A tryptophan, with its broad, flat ring, is the landmark of this site on a TilS substrate-binding domain-containing protein from Intrasporangiaceae. It sits in a helical patch next to an arginine-bearing strand. The binder is a 126-residue nanobody.

The target sequence, possibly one domain of the protein: APAVRGRVWRRLLVAGGAPAGQLSARHTDACDRLVTDWHGQGPVHVPGPCLVRRREGRVHIEPHPRVE

The starting nanobody: QVQLQESGGGLVQAGGSLRLSCAASGNVAFIITAGWYRQAPGKERELVASITGGGSTNYADSVKGRFTISRDNAKNTVYLQMNSLKPEDTAVYYCAAKILEIIRGSRFVLEISDYWGQGTQVTVSS

Predicted starting complex, target first:
């Protein structure tokens, strides 16, 4: 069920540095679509800030670079 | 690192029922898509049923109305309920799944990989 996958995504994002209190279904649904509804879309922006992107069969959870 | 293990096969009389299970174990985040395939001796492996992440199902014409694929995402398990079995259903049944797996030693990288189970024999006697 999508709710179970959403909870898995939340856990992964928090482990990757996202603040749990700022994550919503909007964020986890977008991440889930990288694997359930792939069409070459760009990275998902989540609080942290973090980027979640799919490349070459892998999904990366990366800190978003700060502008200096 | 990920293993798919089928269970629930066996010998059954025509008209009977069996329920196959396929459990994914290891560094599994979740199952993305899954399917059941079968191969009778001397024949090519054929798709029996599939289920998407969104829950849409697809069935071979020869099993429609008799077989039901389902999944339990919390248990990372896929099922095939087989009713009204016929001798022509006799085959080795294989689970296959596209898995989102956690790469060992990293929590920041996941991999989308395809896996096959080892197969379970279903024999339907007349």
């Amino acid at each position: 069920a999508p709710a179970v996958r959403g909870r898995v995504w939340r856990r992964l994002l928090v482990a990757g540095g996202a603040p749990a209190g700022q994550l919503s279904a909007r964020h986890t649904d977008a991440c889930d679509r990288l694997v359930t509804d792939w069409h070459g879309q760009g990275p998902v922006h989540v609080p942290g800030p973090c980027l979640v992107r799919r490349r070459e069969g892998r999904v990366h959870i990366e800190p978003h670079p700060r502008v200096e | 690192q990920v293993q798919l293990q089928e269970s629930g096969g066996g010998l059954v009389q025509a008209g009977g029922s069996l329920r196959l299970s396929c459990a994914a174990s290891g560094n599994v985040a979740f199952i993305i898509t899954a399917g059941w395939y079968r191969q009778a001796p001397g024949k090519e492996r054929e798709l029996v049923a599939s289920i998407t992440g969104g829950g849409s199902t697809n069935y071979a014409d020869s099993v429609k109305g008799r077989f039901t694929i389902s999944r339990d995402n919390a248990k990372n398990t896929v099922y095939l309920q087989m009713n009204s079995l016929k001798p022509e259903d006799t085959a080795v049944y294989y689970c296959a799944a596209k898995i989102l797996e956690i790469i060992r030693g990293s929590r920041f990288v996941l991999e989308i990989s395809d896996y096959w189970g080892q197969g379970t024999q279903v024999t339907v006697s007349s």

Residues are numbered sequentially along each chain, not by an antibody scheme. Every structure and every effect on binding described here is computed rather than measured. Each variant is compared with the template, the best design up to that point.

## Position 53

Q: What does G53A do in the nanobody's CDR2?

A: It is expected to enhance affinity. Alanine keeps glycine's backbone hydrogen bond to target Arg5 and adds a methyl group against target Thr36, probably filling a little empty space. Framework Arg71 also no longer sits near the like-charged Arg5. G53A joins the template.

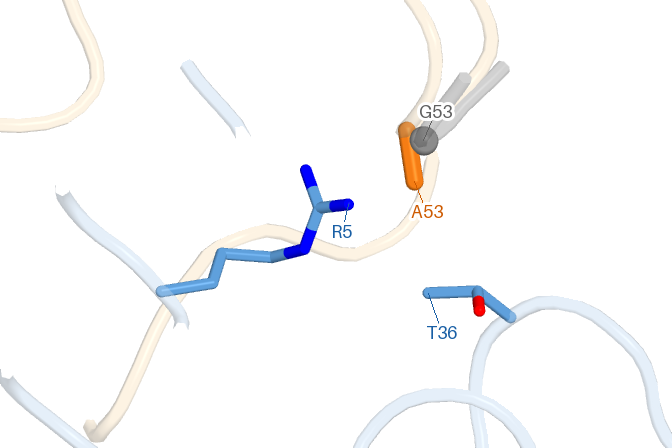
G53A beside target Arg5 and Thr36, with the old side chain gray, the new one orange and target residues blue. In every panel, a dashed line is a polar contact in that particular model; the discussion ignores those that don't recur across predictions.

## Positions 29, 108 and 109

Q: How does the combination of A29L in CDR1 with F108L and V109I in CDR3 fare?

A: Predicted affinity holds steady. Leu29 rests on target Val8, which alanine only grazes. Leu108 keeps its backbone bond to target Ile61 but trades the target's Ala15 and Gly16 for Pro63, while Ile109 inherits valine's contacts. The template stays.

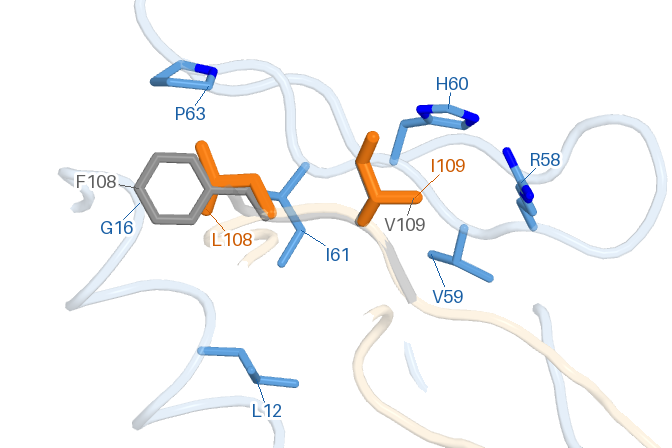
F108L and V109I near target Gly16, Arg58, His60, Ile61 and Pro63.

## Position 109

Q: What about V109I alone?

A: The modelled interface is essentially unchanged. Both branched side chains lie against target Arg58 and His60, so the extra carbon finds no new partner and is not kept.

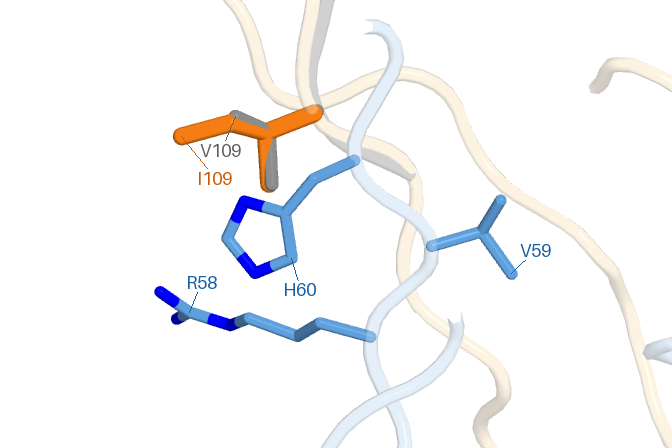
V109I with target Arg58, Val59 and His60.

## Positions 104, 108 and 109

Q: What happens when R104D accompanies F108L and V109I in CDR3?

A: The modelled interface improves, and all three enter the template. The contacts do not explain why. Leu108 retains target Ala15 and Ile61 but loses Gly16, Ile109 touches only target His60, and position 104 has no steady partner before or after. Swapping a positive charge for a negative one may suit this arginine-rich target, but R104D is never tested alone.

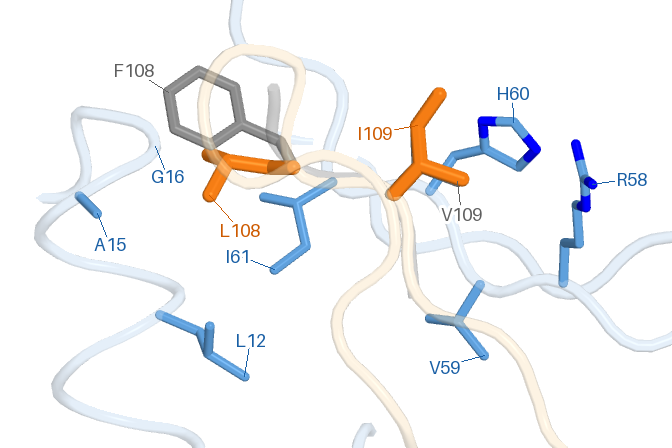
F108L and V109I near target Ala15, Gly16, Arg58, His60 and Ile61.

## Positions 107 to 109

Q: How does CDR3 respond to R107A, L108I and I109L?

A: Expected affinity hardly moves, so the template stands. Position 107 only brushes target Ile61 either way, and Ile108 reproduces leucine's contacts. Leu109 reaches target Arg58 as the nanobody's Ile103 lets go of it, suggesting a reshuffle with little net gain.

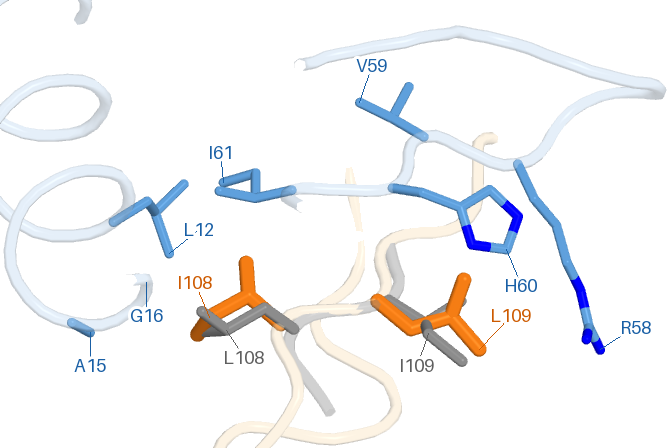
L108I and I109L near target Ala15, Arg58, His60 and Ile61.

## Position 30

Q: What does F30H do in CDR1?

A: It is expected to reduce affinity sharply. Phe30 nestles among target Arg5, Val8, Trp9 and Val35, whereas histidine touches only Arg5. The nanobody's Leu100 also loses Trp9 and Val35. A smaller, more polar ring seems unable to hold this hydrophobic cluster together, and Phe30 stays.

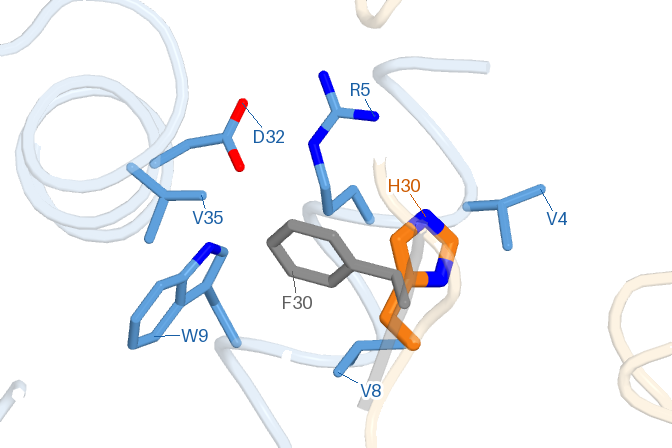
F30H among target Arg5, Val8, Trp9 and Val35.

## Positions 33, 55 and 111

Q: What follows from T33D in CDR1, G55S in CDR2 and E111R in CDR3?

A: The prediction is about level, and none is adopted. Positions 33 and 55 have no steady target contact in either form. Arg111 replaces a salt bridge to target Arg58 with a nearby like charge. That would ordinarily be costly, so either the bridge matters little or the other substitutions compensate.

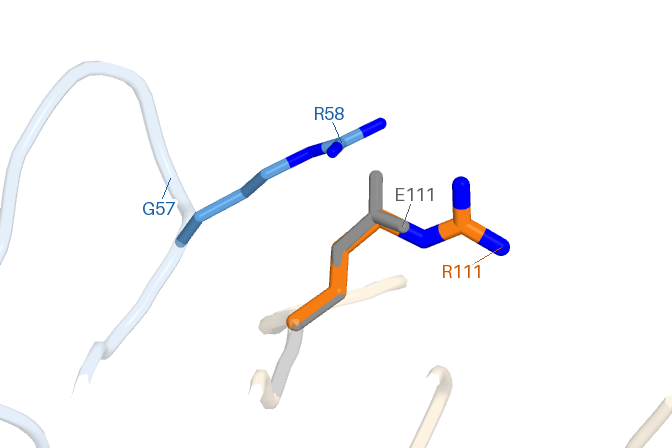
E111R beside target Gly57 and Arg58.

## Positions 103, 109 and 110

Q: What is the effect of I103R, I109F and L110D in CDR3?

A: The modelled interface deteriorates badly, and the variant is dropped. Arg103 loses isoleucine's contact with target Arg58, and Phe109 moves from the target's His60 to Leu12 and Ile61. Asp110 keeps the backbone bond to target Val59 but gives up the packing on Leu12 and Val59. The nanobody's Leu108 loses its contacts too, including its backbone bond. The strand pairing appears to fray, though no single substitution can be blamed.

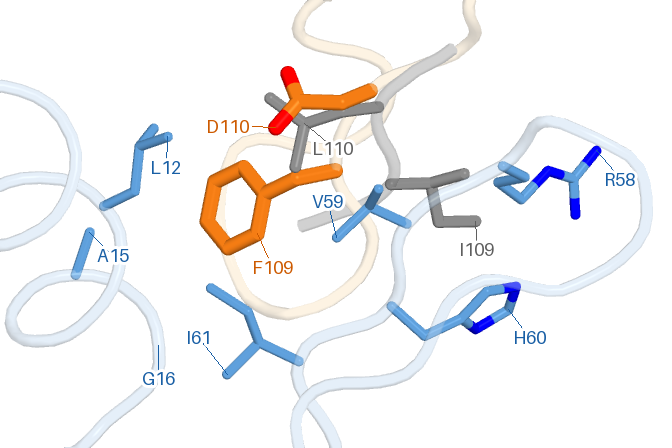
L110D and I109F near target Leu12, Val59, His60 and Ile61.

## Position 53 again

Q: How does A53E compare with the template?

A: It is predicted to bind about as well. Glutamate preserves the backbone bond to target Arg5 and the packing on Thr36, but forms no salt bridge with that arginine. Alanine apparently supplies what is useful here, and remains.

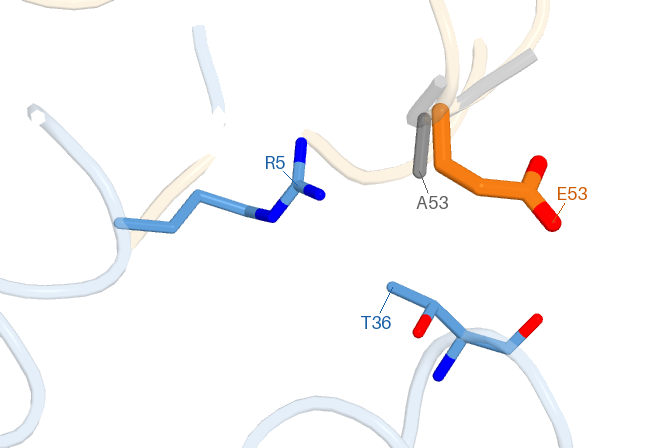
A53E beside target Arg5 and Thr36.

## Position 100

Q: What does the isomer swap L100I do in CDR3?

A: Predicted affinity falls steeply. Leu100 spans target Trp9 and Val35, while isoleucine reaches only Trp9, and the nanobody's Leu108 slips off target Ala15. The two isomers are similarly greasy, so shape is the likely cause: isoleucine branches closer to the backbone. Leucine is retained.

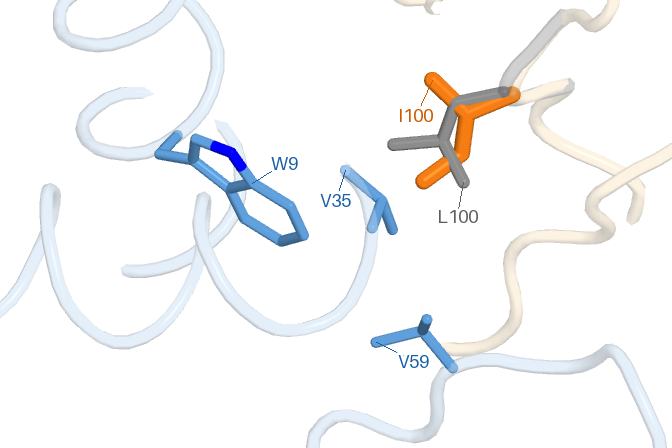
L100I with target Trp9, Val35 and Val59.

## Position 30 again

Q: What happens with F30Q?

A: The modelled interface deteriorates severely. Like histidine, glutamine keeps target Arg5 but loses Val8, Trp9 and Val35. New contacts from the nanobody's Arg107 to target Leu12 and Ala15 do not make up for it. Both results suggest a need for a large nonpolar side chain, and Phe30 stays.

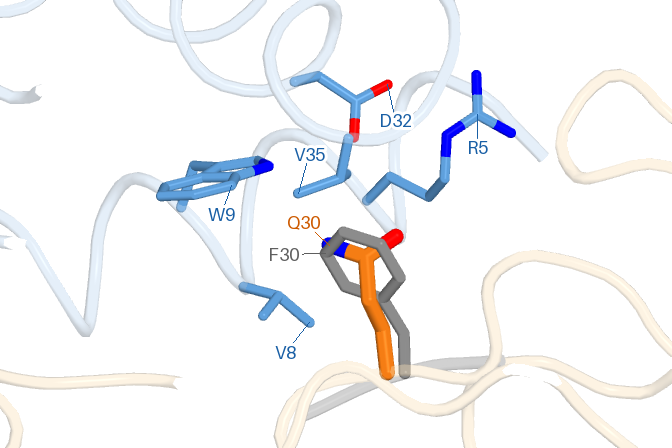
F30Q among target Arg5, Val8, Trp9 and Val35.

## Position 110

Q: How does L110Q fare in CDR3?

A: Little changes in expected affinity, and the template is kept. Glutamine still lies against target Leu12 and Val59 and preserves the backbone bond to Val59. Its methylene groups may stand in for leucine in a way the shorter, charged aspartate does not.

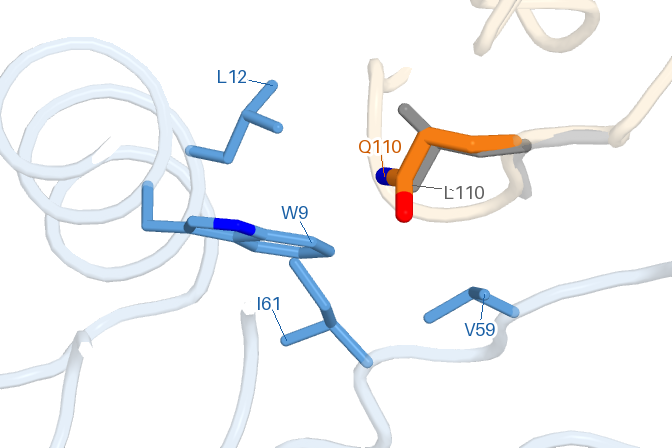
L110Q near target Trp9, Leu12, Val59 and Ile61.

## Positions 32, 110 and 111

Q: What comes of I32A in CDR1 with L110P and E111M in CDR3?

A: The variant is expected to reduce affinity greatly and is discarded. It cannot be placed reliably on the target, so its contacts are unknown. In the template, Ile32 touches target Val35, Leu110 pairs with target Val59, and Glu111 bridges to target Arg58. Proline lacks the backbone NH used in strand pairing, making it a plausible but unproven culprit.

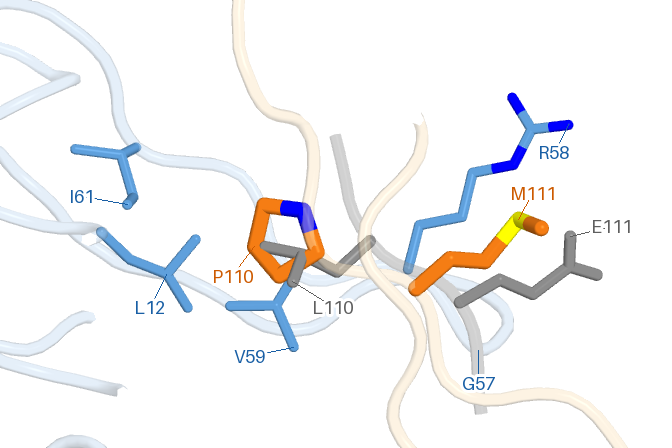
L110P and E111M with target Leu12, Arg58 and Val59.

## Position 109 again

Q: What does I109L do by itself?

A: The modelled interface is comparable, so isoleucine stays. Leu109 adds target Arg58 to the existing His60 contact, while the nanobody's Leu108 shifts from target Ala15 to Pro63. Valine, isoleucine and leucine seem interchangeable at 109.

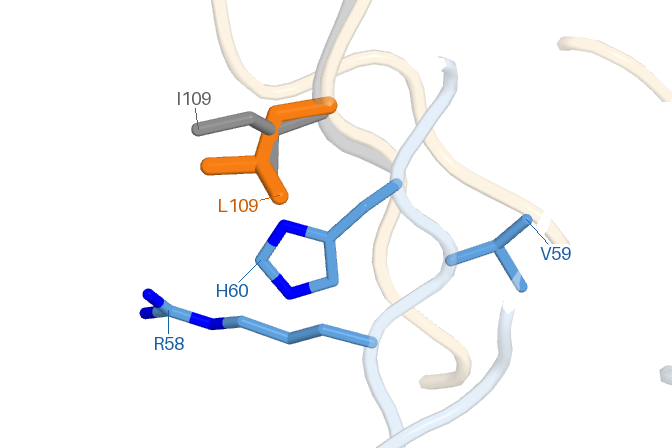
I109L with target Arg58, Val59 and His60.

## Position 112

Q: How does I112D affect the CDR3 interface?

A: Predicted affinity is roughly even. Aspartate gains a salt bridge to target Arg54 but gives up isoleucine's packing on the target's Val35 and Arg54, along with the backbone bond to Gly57. Gain and loss may cancel, and the template is unchanged.

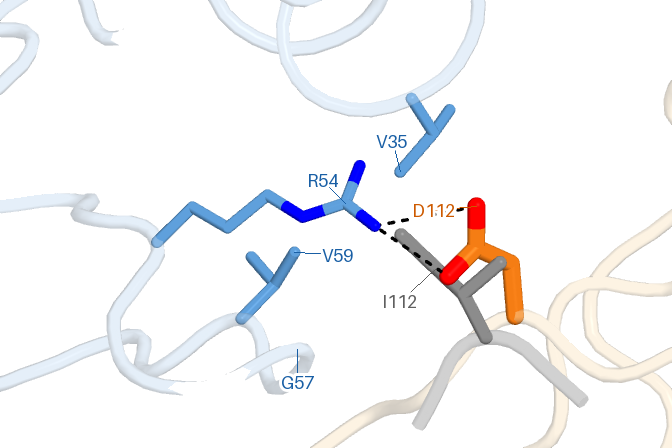
I112D near target Val35, Arg54 and Gly57.

## Positions 100, 103 and 108

Q: What do L100I, I103L and L108M do together in CDR3?

A: They are expected to reduce affinity and are not kept. Ile100 again misses target Val35. Leu103 maintains the contact with target Arg58, and Met108 adds target Leu12 to leucine's partners. The decline is milder than with L100I alone, perhaps because extra packing offsets some of it.

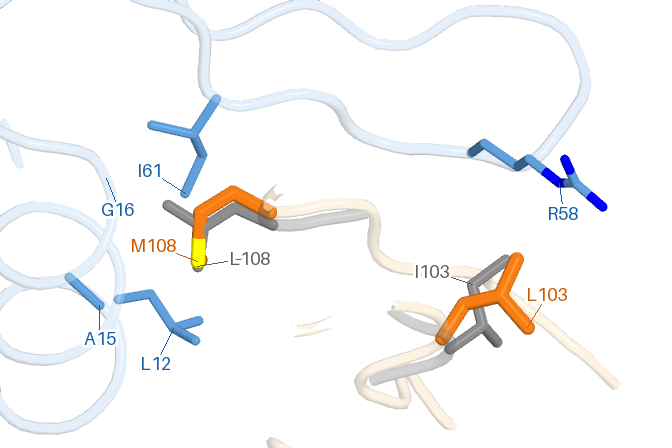
L108M and I103L near target Leu12, Ala15, Arg58 and Ile61.

## Position 111

Q: What is the result of E111Q?

A: It makes no clear difference to predicted affinity. Glutamine still rests on target Arg58, with a hydrogen bond replacing the salt bridge. As with the variant containing E111R, the negative charge looks dispensable, though Glu111 remains in the template.

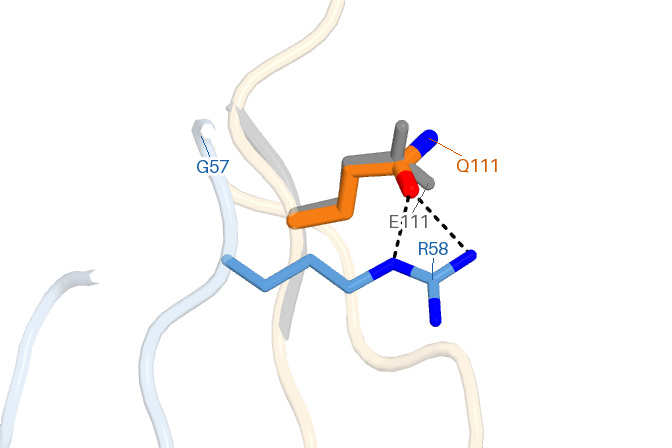
E111Q beside target Gly57 and Arg58.

## Position 29

Q: What does A29N do in CDR1?

A: The modelled interface deteriorates markedly, and alanine stays. Asparagine presses on target Val8, which alanine merely skims, while the nanobody's Leu100 loses target Val35. Leucine reaches Val8 in an earlier combined variant with no net penalty, so the trouble may be a polar amide against a nonpolar surface rather than size.

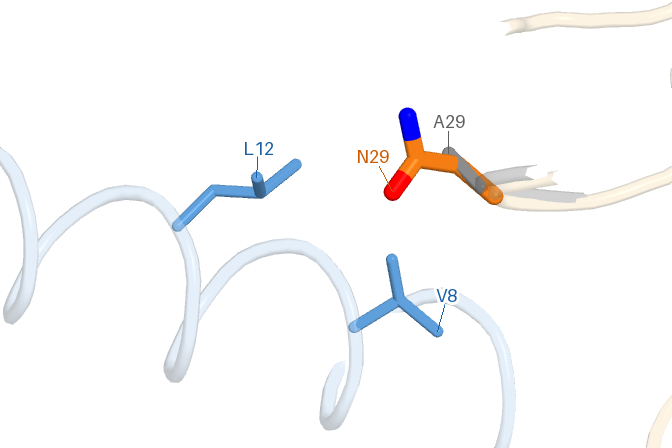
A29N beside target Val8 and Leu12.

## What the target wants

The best design overall carries G53A, R104D, F108L and V109I. It is expected to bind better than the starting nanobody, and its interface is modelled with confidence.

Its sequence: QVQLQESGGGLVQAGGSLRLSCAASGNVAFIITAGWYRQAPGKERELVASITAGGSTNYADSVKGRFTISRDNAKNTVYLQMNSLKPEDTAVYYCAAKILEIIDGSRLILEISDYWGQGTQVTVSS

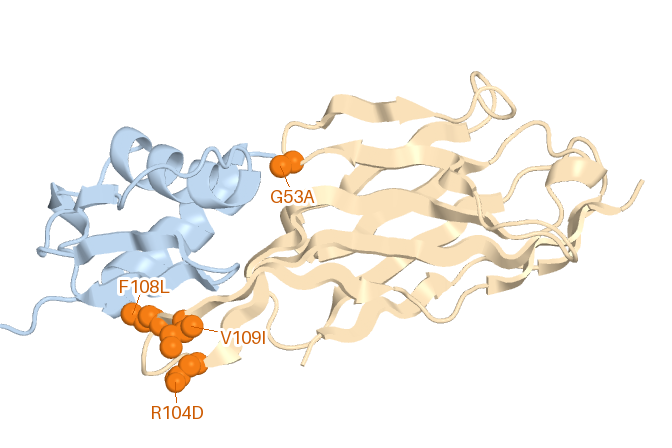
The final complex, with the target pale blue, the binder pale orange and side chains that differ from the start as orange spheres.

The predictions favor, above all, a closely fitted hydrophobic cluster on target Val8, Trp9 and Val35. That means phenylalanine at nanobody position 30 and leucine at 100, with a nonpolar neighbour at 29. Polar replacements at 29 or 30, and isoleucine at 100, are best avoided. At 53, alanine is preferred to glycine against target Thr36, and glutamate adds nothing.

They also favor a CDR3 whose backbone pairs with the target strand, through positions 108 and 110 to target Ile61 and Val59. Side chains there have more freedom: aliphatic residues serve at 108 and 109, and leucine or glutamine at 110. Aspartate and proline at 110 appear only in combinations that fare badly, so both deserve caution. Asp104 is worth retaining as part of its favorable combination, while salt bridges from 111 or 112 to the target's arginines bring no clear predicted advantage.